Designing a nanobody against an alphaproteobacterial NUDIX hydrolase

The target is a NUDIX hydrolase from Alphaproteobacteria, possibly one domain of a longer protein. The site is a helix together with its neighbouring loops and strand.

Target sequence: MVQSQIKPVAAVSVCVVRDGKVLLAKRANKRAFGMWSLPGGHIEYGEPVKTAALRELAEETGVTARIVRLLDCIDVIHKDRSGTVESHYVLTVFGAQWVSGTAIANSDASEVRWVRPEDIDSFAMTPGSGELIKRVVPVLTEI

Starting nanobody: DVQLQASGGGSVQAGGSLRLSCVASQNISTFPVMGWYRQVPGSQRERVALIAADLISYAGSVEGRFTISRDNAKNSIYLQMNNLKPEDSAVYYCRAIRGRNYWGQGTQVTVSS

Predicted starting complex, target first:
């Protein structure tokens, strides 16, 4: 019997800025149900990373944005109570400026929202998301 | 309620050219992502070309030979295919993404050697 290999999963997210606010998505999946994060998802096989970022943004929010920079590449690793790794994502994070479109939740997002950076702590964020956003938003608003 | 109509397929000799058209039933400026995919029987659809804002992305196998473009006035995107090879033979589908994914019915391209 052949078992599937356990490998890190390539993922993307995109920090879209509009008028000093950041676009957040409320997760609809069971693992992170009800928690907020940047729009994003898995990179499909053969898919360039920037293409994946804009595709996920379009699928989850219907928003058009222009990528203006690579912000970070981070590990998102979750372990169970015994310390065994349950999941490992390598997440490429892009910064983008809004171009057009009204944000409307779809796909893996139950709600989407433009949020001021100072209000992010009032949202139930996925682990690490709030810190990341606070770190990167000042860089994007200078553009 | 978004309809995509792909056309322009046909048979051509290797080295030839074809131009595919995809007409949308809604204003294409409202779709963050549009593009072309292709599928050979028994395989998954593969990305050929996408437009997302100012980003244009091609599969490596077609770069330099294929050009995607859009014409907002005609609610259409196009795929100009030059220097066609037998391996380009496939059903070509247009795709539009705005929350949901929308697919055209496809148009057959056959390249003979």
């Amino acid at each position: 019997m052949v078992q599937s290999q356990i490998k890190p999963v390539a993922a993307v997210s995109v920090c879209v800025v509009r008028d000093g606010k950041v676009l957040l998505a409320k997760r609809a999946n069971k693992r992170a149900f009800g928690m907020w994060s940047l729009p994003g998802g898995h990179i499909e096989y053969g898919e360039p990373v920037k293409t994946a970022a804009l595709r996920e943004l379009a699928e989850e929010t219907g928003v058009t944005a222009r990528i203006v920079r690579l912000l970070d590449c981070i590990d998102v690793i979750h372990k169970d109570r015994s310390g065994t790794v349950e999941s490992h994502y390598v997440l490429t994070v892009f910064g983008a400026q809004w171009v057009s479109g009204t944000a409307i939740a779809n796909s893996d997002a139950s709600e989407v929202r433009w949020v001021r950076p100072e209000d992010i702590d009032s949202f139930a964020m996925t682990p690490g998301s709030g810190e990341l956003i606070k770190r990167v938003v000042p860089v994007l608003t200078e553009i | 309620d978004v309809q995509l109509q792909a056309s322009g397929g046909g048979s051509v000799q290797a080295g030839g050219s074809l131009r595919l058209s995809c007409v949308a039933s809604q204003n294409i400026s409202t779709f963050p992502v549009m593009g072309w995919y292709r599928q050979v029987p028994g395989s998954q659809r593969e990305r050929v070309a996408l437009i997302a804002a100012d980003l244009i992305s091609y599969a490596g196998s077609v770069e330099g030979r294929f050009t995607i473009s859009r014409d907002n006035a005609k609610n259409s995107i196009y795929l100009q295919m030059n220097n066609l090879k037998p391996e380009d033979s496939a059903v070509y589908y247009c795709r539009a993404i705005r929350g949901r994914n929308y697919w055209g019915q496809g148009t057959q391209v056959t390249v003979s050697s």

On the target, the helix presents Lys50, Thr51, Leu54, Arg55, Ala58 and Glu59. The chain then turns through Gly62 into a strand carrying Arg66. Numbering is sequential along each chain and follows no antibody scheme. All structures here are computed, and every verdict on binding is a prediction rather than a measurement.

1. With D54R/R95L, the binder is predicted to fall far short of the starting design. Binder Asp54 and Arg95 form salt bridges with target Arg66 and Glu59, respectively. One change puts like charges together and the other removes a charge, which may be why no reliable pose emerges.

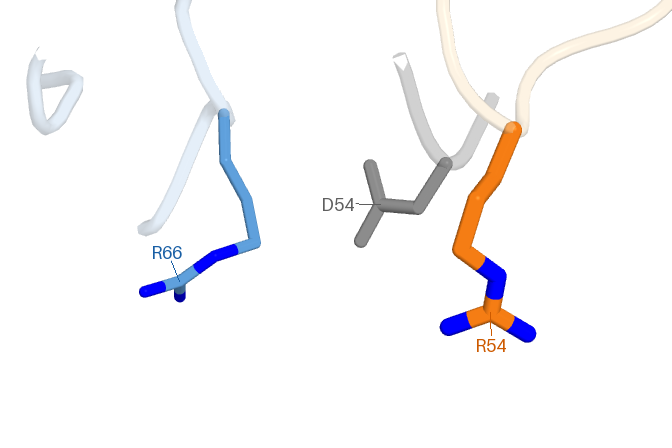
D54R beside target Arg66, with the old side chain in gray, the new one in orange and the target in blue. These views use one predicted model apiece and draw its polar contacts as dashes; the description keeps to bonds found in a majority of the models.

2. P32A/D54N/R95T is modelled as strongly unfavorable for binding. Both salt-bridging residues become neutral, and the binder also gives up Pro32, which rests against target Ala58, Gly62, Val63 and Thr64. The resulting pose is uncertain, and these losses cannot be separated.

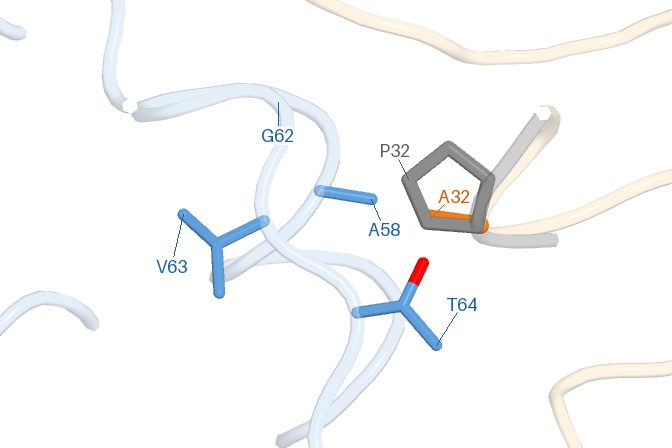
P32A with target Ala58, Gly62, Val63 and Thr64.

3. If the binder acquires G99L, the complex is expected to be more stable. Gly99 in CDR3 offers only a backbone hydrogen bond to target Ala58. Leucine keeps it and adds packing against target Thr61, Gly62, Ile104 and Asn106. That apparently outweighs a lost hydrogen bond from framework Arg47 to target Gly46, and G99L is carried forward.

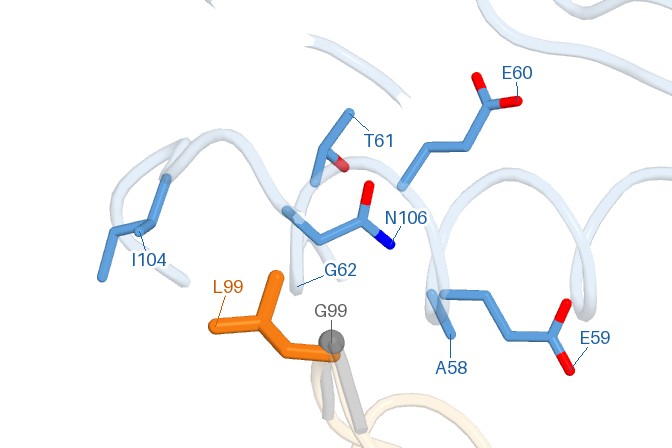
G99L among target Ala58 through Gly62, Ile104 and Asn106.

4. Next comes L50K/A52I/I97Q, and predicted affinity drops sharply from the best design so far. Binder Leu50 only grazes target Thr51, but Ala52 sits against target Leu54, and Ile97 covers target Arg55, Ala58 and Glu59. Added charge, bulk and polarity may spoil this fit along the helix, though the new contacts are uncertain.

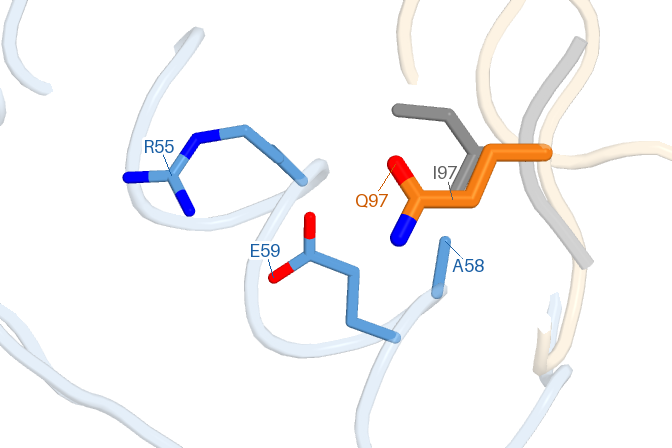
I97Q laid onto the earlier design's pose, beside target Arg55, Ala58 and Glu59.

5. The V33S/L99I/N101S binder is predicted to underperform the best design so far by a wide margin, and has no dependable pose. Binder Val33 lightly touches the helix, while Asn101 hydrogen-bonds to target Glu59. Serine may be too short for that bond, and isoleucine may not reproduce the packing of binder Leu99.

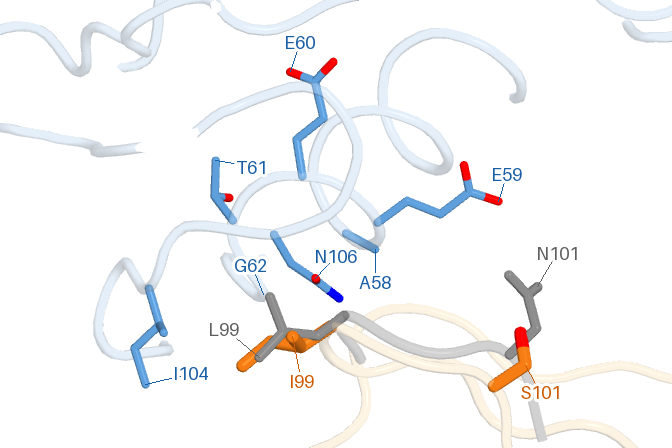
L99I and N101S with target Ala58 through Gly62, Ile104 and Asn106.

6. A52G/L55V comes out as very unfavorable for computed binding. In CDR2, Ala52 and Leu55 both contact target Leu54, and the leucine also reaches target Lys50. Shortening both plausibly strips away nonpolar contact, although the variant cannot be placed with confidence.

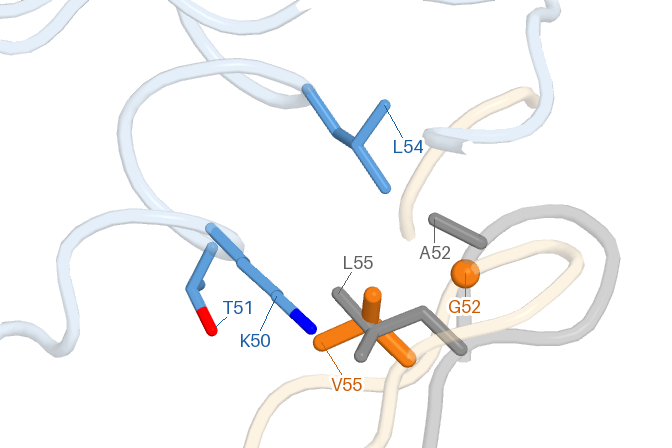
L55V and A52G near target Lys50, Thr51 and Leu54.

7. Give the binder P32A/S57Y and the modelled complex is much less stable. Binder Ser57 hydrogen-bonds to target Thr51, a role that bulky tyrosine may not fill, and the proline ring is lost again. With no trustworthy pose, either change could be responsible.

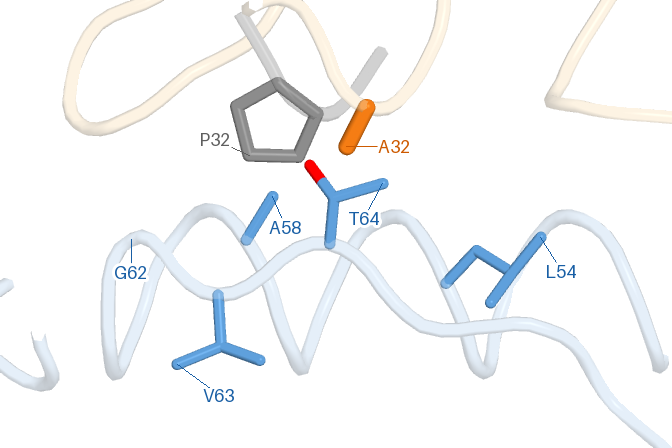
P32A with target Leu54, Ala58 and Gly62 through Thr64.

8. For L55I, predicted affinity worsens. Isoleucine still lies against target Lys50 and Leu54, and binder Arg47 even regains its bond to target Gly46. The contacts do not explain the decline, though branching closer to the backbone may fit less comfortably.

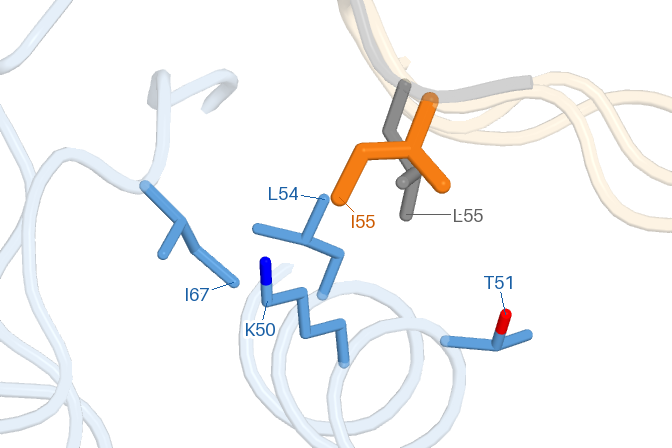
L55I with target Lys50, Thr51, Leu54 and Ile67.

9. Carrying R98P/L99N, the binder is expected to trail far behind the best design so far. Binder Arg98 only brushes target Ala58 and Gly62, but proline could distort CDR3, while asparagine puts a polar amide where leucine packs. No clear pose is available to check either idea.

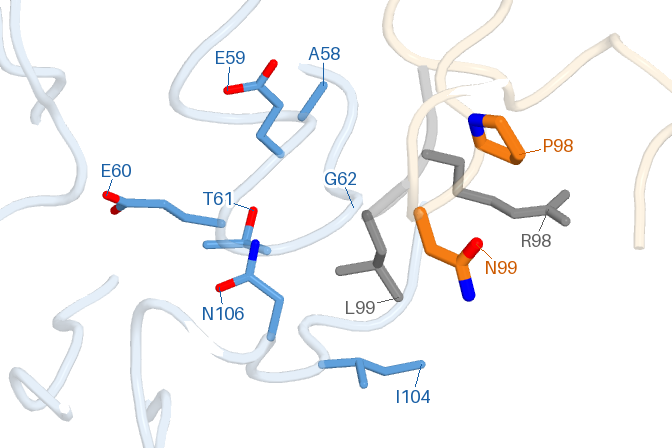
L99N and R98P overlaid on the earlier pose, with target Ala58 through Gly62, Ile104 and Asn106.

10. L50S/R98H is predicted to be favorable for binding. Binder residue 50 stays in marginal contact with target Thr51, whereas His98 now lies against target Gly62 and hydrogen-bonds to its backbone. A compact ring may suit this turn, but this variant alone cannot assign credit. Both changes are carried forward.

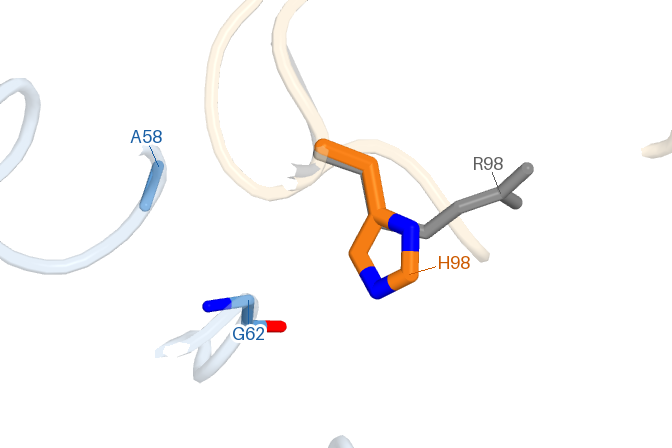
R98H beside target Ala58 and Gly62.

11. Should the binder take on V33D/H98V/L99N, the complex is expected to be far less stable. Valine cannot make histidine's side-chain hydrogen bond, asparagine lacks leucine's nonpolar surface, and aspartate brings a charge near target Leu54 and Ala58. Any of these might account for the poorly defined pose.

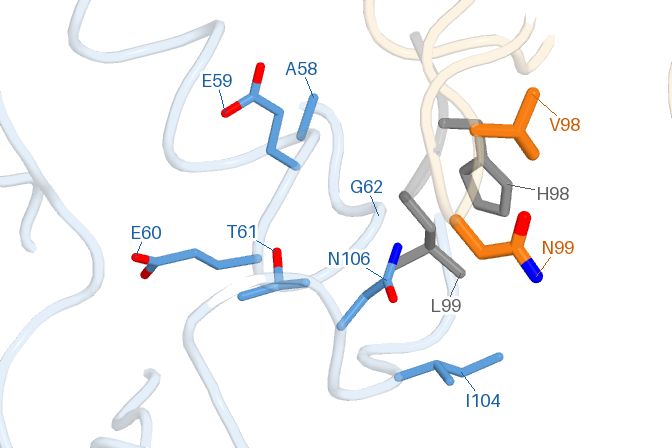
L99N and H98V with target Ala58 through Gly62, Ile104 and Asn106.

12. Next is V33L/A52L/L99V, for which computed affinity falls steeply. Two binder side chains facing the helix grow, while valine at 99 may be too short to reach target Ile104 and Asn106. The pose is too uncertain to say which matters.

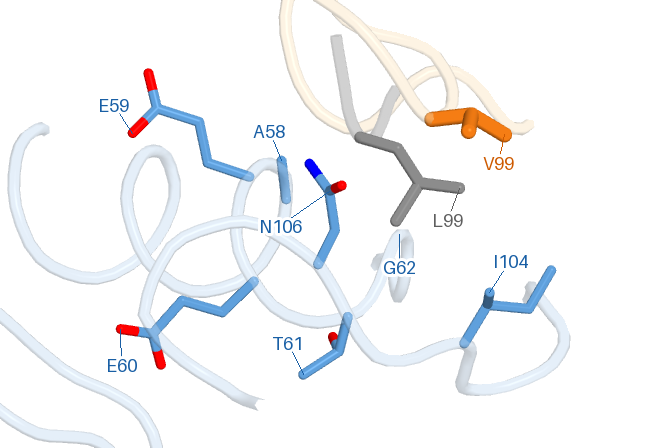
L99V laid onto the earlier pose, with target Ala58 through Gly62, Ile104 and Asn106.

13. With A52L alone, the binder is predicted to do much worse than the best design so far. The leucine touches target Thr51 as well as Leu54, but binder Leu55 loses its own contact with target Leu54. In this background, the larger side chain seems to crowd its neighbour.

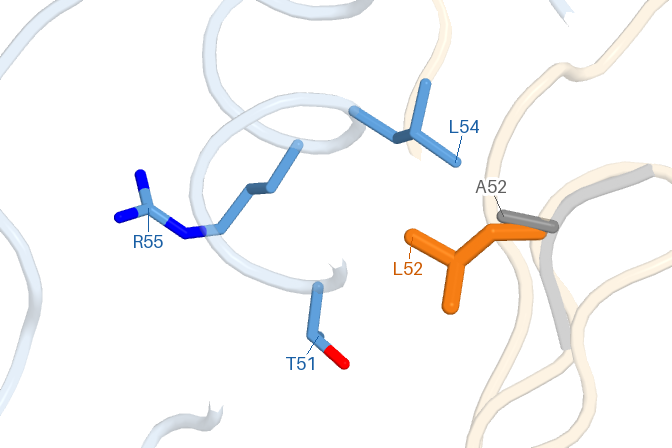
A52L against target Thr51, Leu54 and Arg55.

14. D54G is modelled as highly unfavorable for binding. Glycine loses both the packing and the salt bridge with target Arg66. Binder Pro32 also leaves target Gly62, and binder Arg95 pairs with target Glu44 while approaching the like charge of target Arg55. This suggests that the aspartate helps hold the wider interface in register.

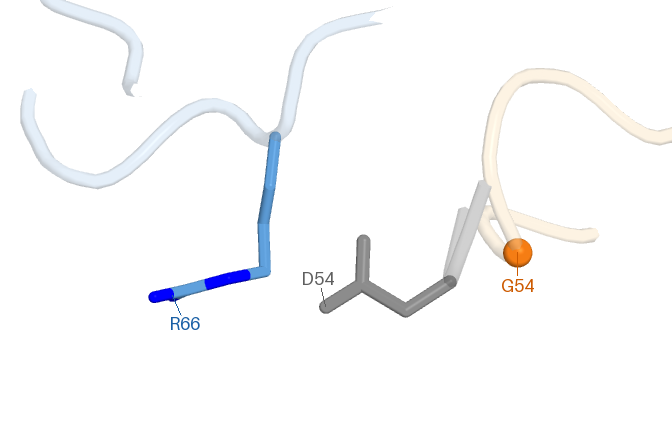
D54G beside target Arg66.

15. If the binder acquires P32A/V33N/S50F, the predicted complex is much less stable and has no settled pose. CDR1 loses its proline packing and a small nonpolar neighbour, while a large ring arrives near target Thr51. Every variant containing P32A fares badly, but always alongside other changes.

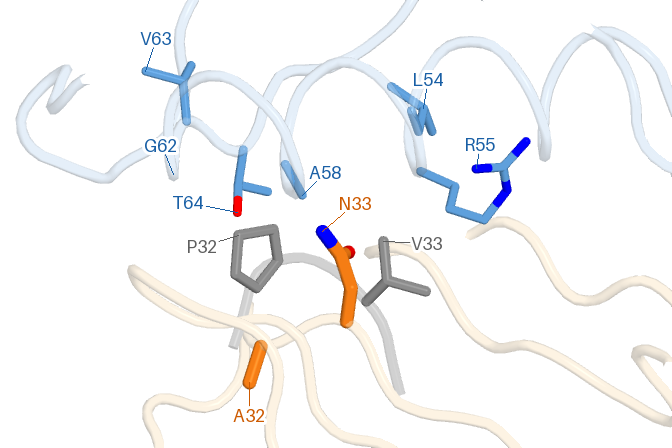
P32A and V33N with target Leu54, Arg55, Ala58 and Gly62 through Thr64.

16. On the reversion S50L, predicted affinity is roughly maintained. Leucine makes fuller contact with target Thr51 to no evident benefit, so serine stays. This points to R98H as the source of the gain in variant 10.

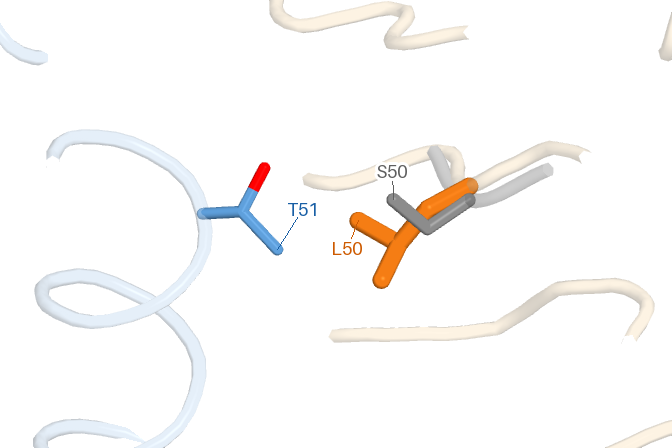
S50L beside target Thr51.

17. The T30I/S50L/A52L binder is predicted to outperform the best design so far, and all three changes are kept. Binder Leu52 lies against target Thr51 and Leu54, binder Leu50 just grazes that threonine, and binder Ile30 makes no lasting contact. Binder Ser57 regains its hydrogen bond to target Thr51, while His98 loses its bond to target Gly62. Since A52L alone is very harmful and S50L alone is neutral, the gain seems to depend on T30I or on the combination, in a way the contacts do not fully explain.

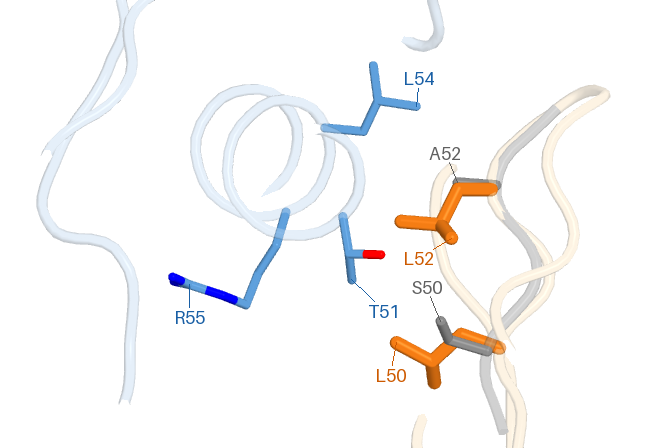
A52L and S50L with target Thr51, Leu54 and Arg55.

18. For D54N/R95F/L99D, computed affinity worsens greatly, and no convincing pose remains. The binder loses the charges facing target Arg66 and Glu59. Aspartate also replaces the well-packed binder Leu99, where burying a charge is probably costly.

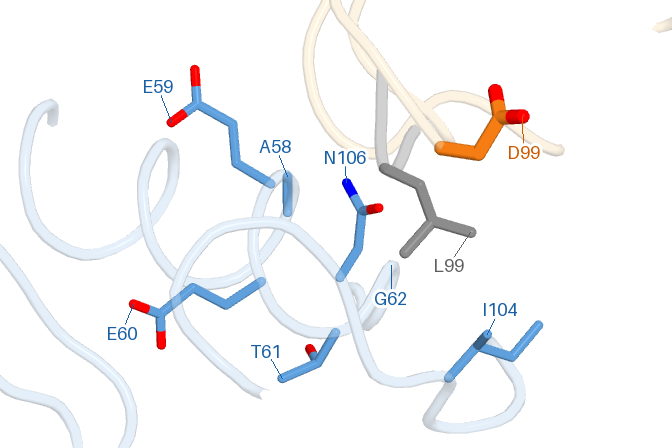
L99D overlaid on the earlier pose, with target Ala58 through Gly62, Ile104 and Asn106.

The best design overall is variant 17, which differs from the start by T30I/A52L/R98H/G99L. It is predicted to bind far better than the starting nanobody, and its interface is modelled with confidence.

Final sequence: DVQLQASGGGSVQAGGSLRLSCVASQNISIFPVMGWYRQVPGSQRERVALILADLISYAGSVEGRFTISRDNAKNSIYLQMNNLKPEDSAVYYCRAIHLRNYWGQGTQVTVSS

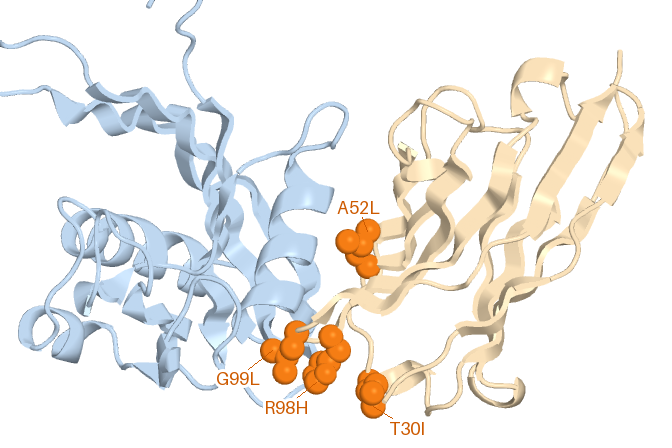
The whole final complex, with the target in pale blue, the binder in pale orange and the side chains that differ from the start as orange spheres.

For this target, the predictions favor nonpolar packing along the helix, flanked by complementary charges. The clearest preferences are for binder Leu99, reaching target Ile104 and Asn106, and binder Asp54, facing target Arg66, although the final model shows that pair packing without a salt bridge. In the binder, leucine is also preferred to isoleucine at 55, and histidine apparently to arginine at 98. Leucine at 52 is favored only in the company of Ile30 and Leu50.

The best model also keeps binder Pro32 and Ile97 for packing, Ser57 bonded to target Thr51, Arg95 and Asn101 engaging target Glu59, and framework Arg47 against target Gly46 and Pro48, though none of these is tested alone. The predictions argue against removing the binder's charges at 54 and 95, shortening its helix-facing CDR2 residues 52 and 55 together, or putting polar or beta-branched side chains at 99, with the caution that most of this evidence comes from combined changes.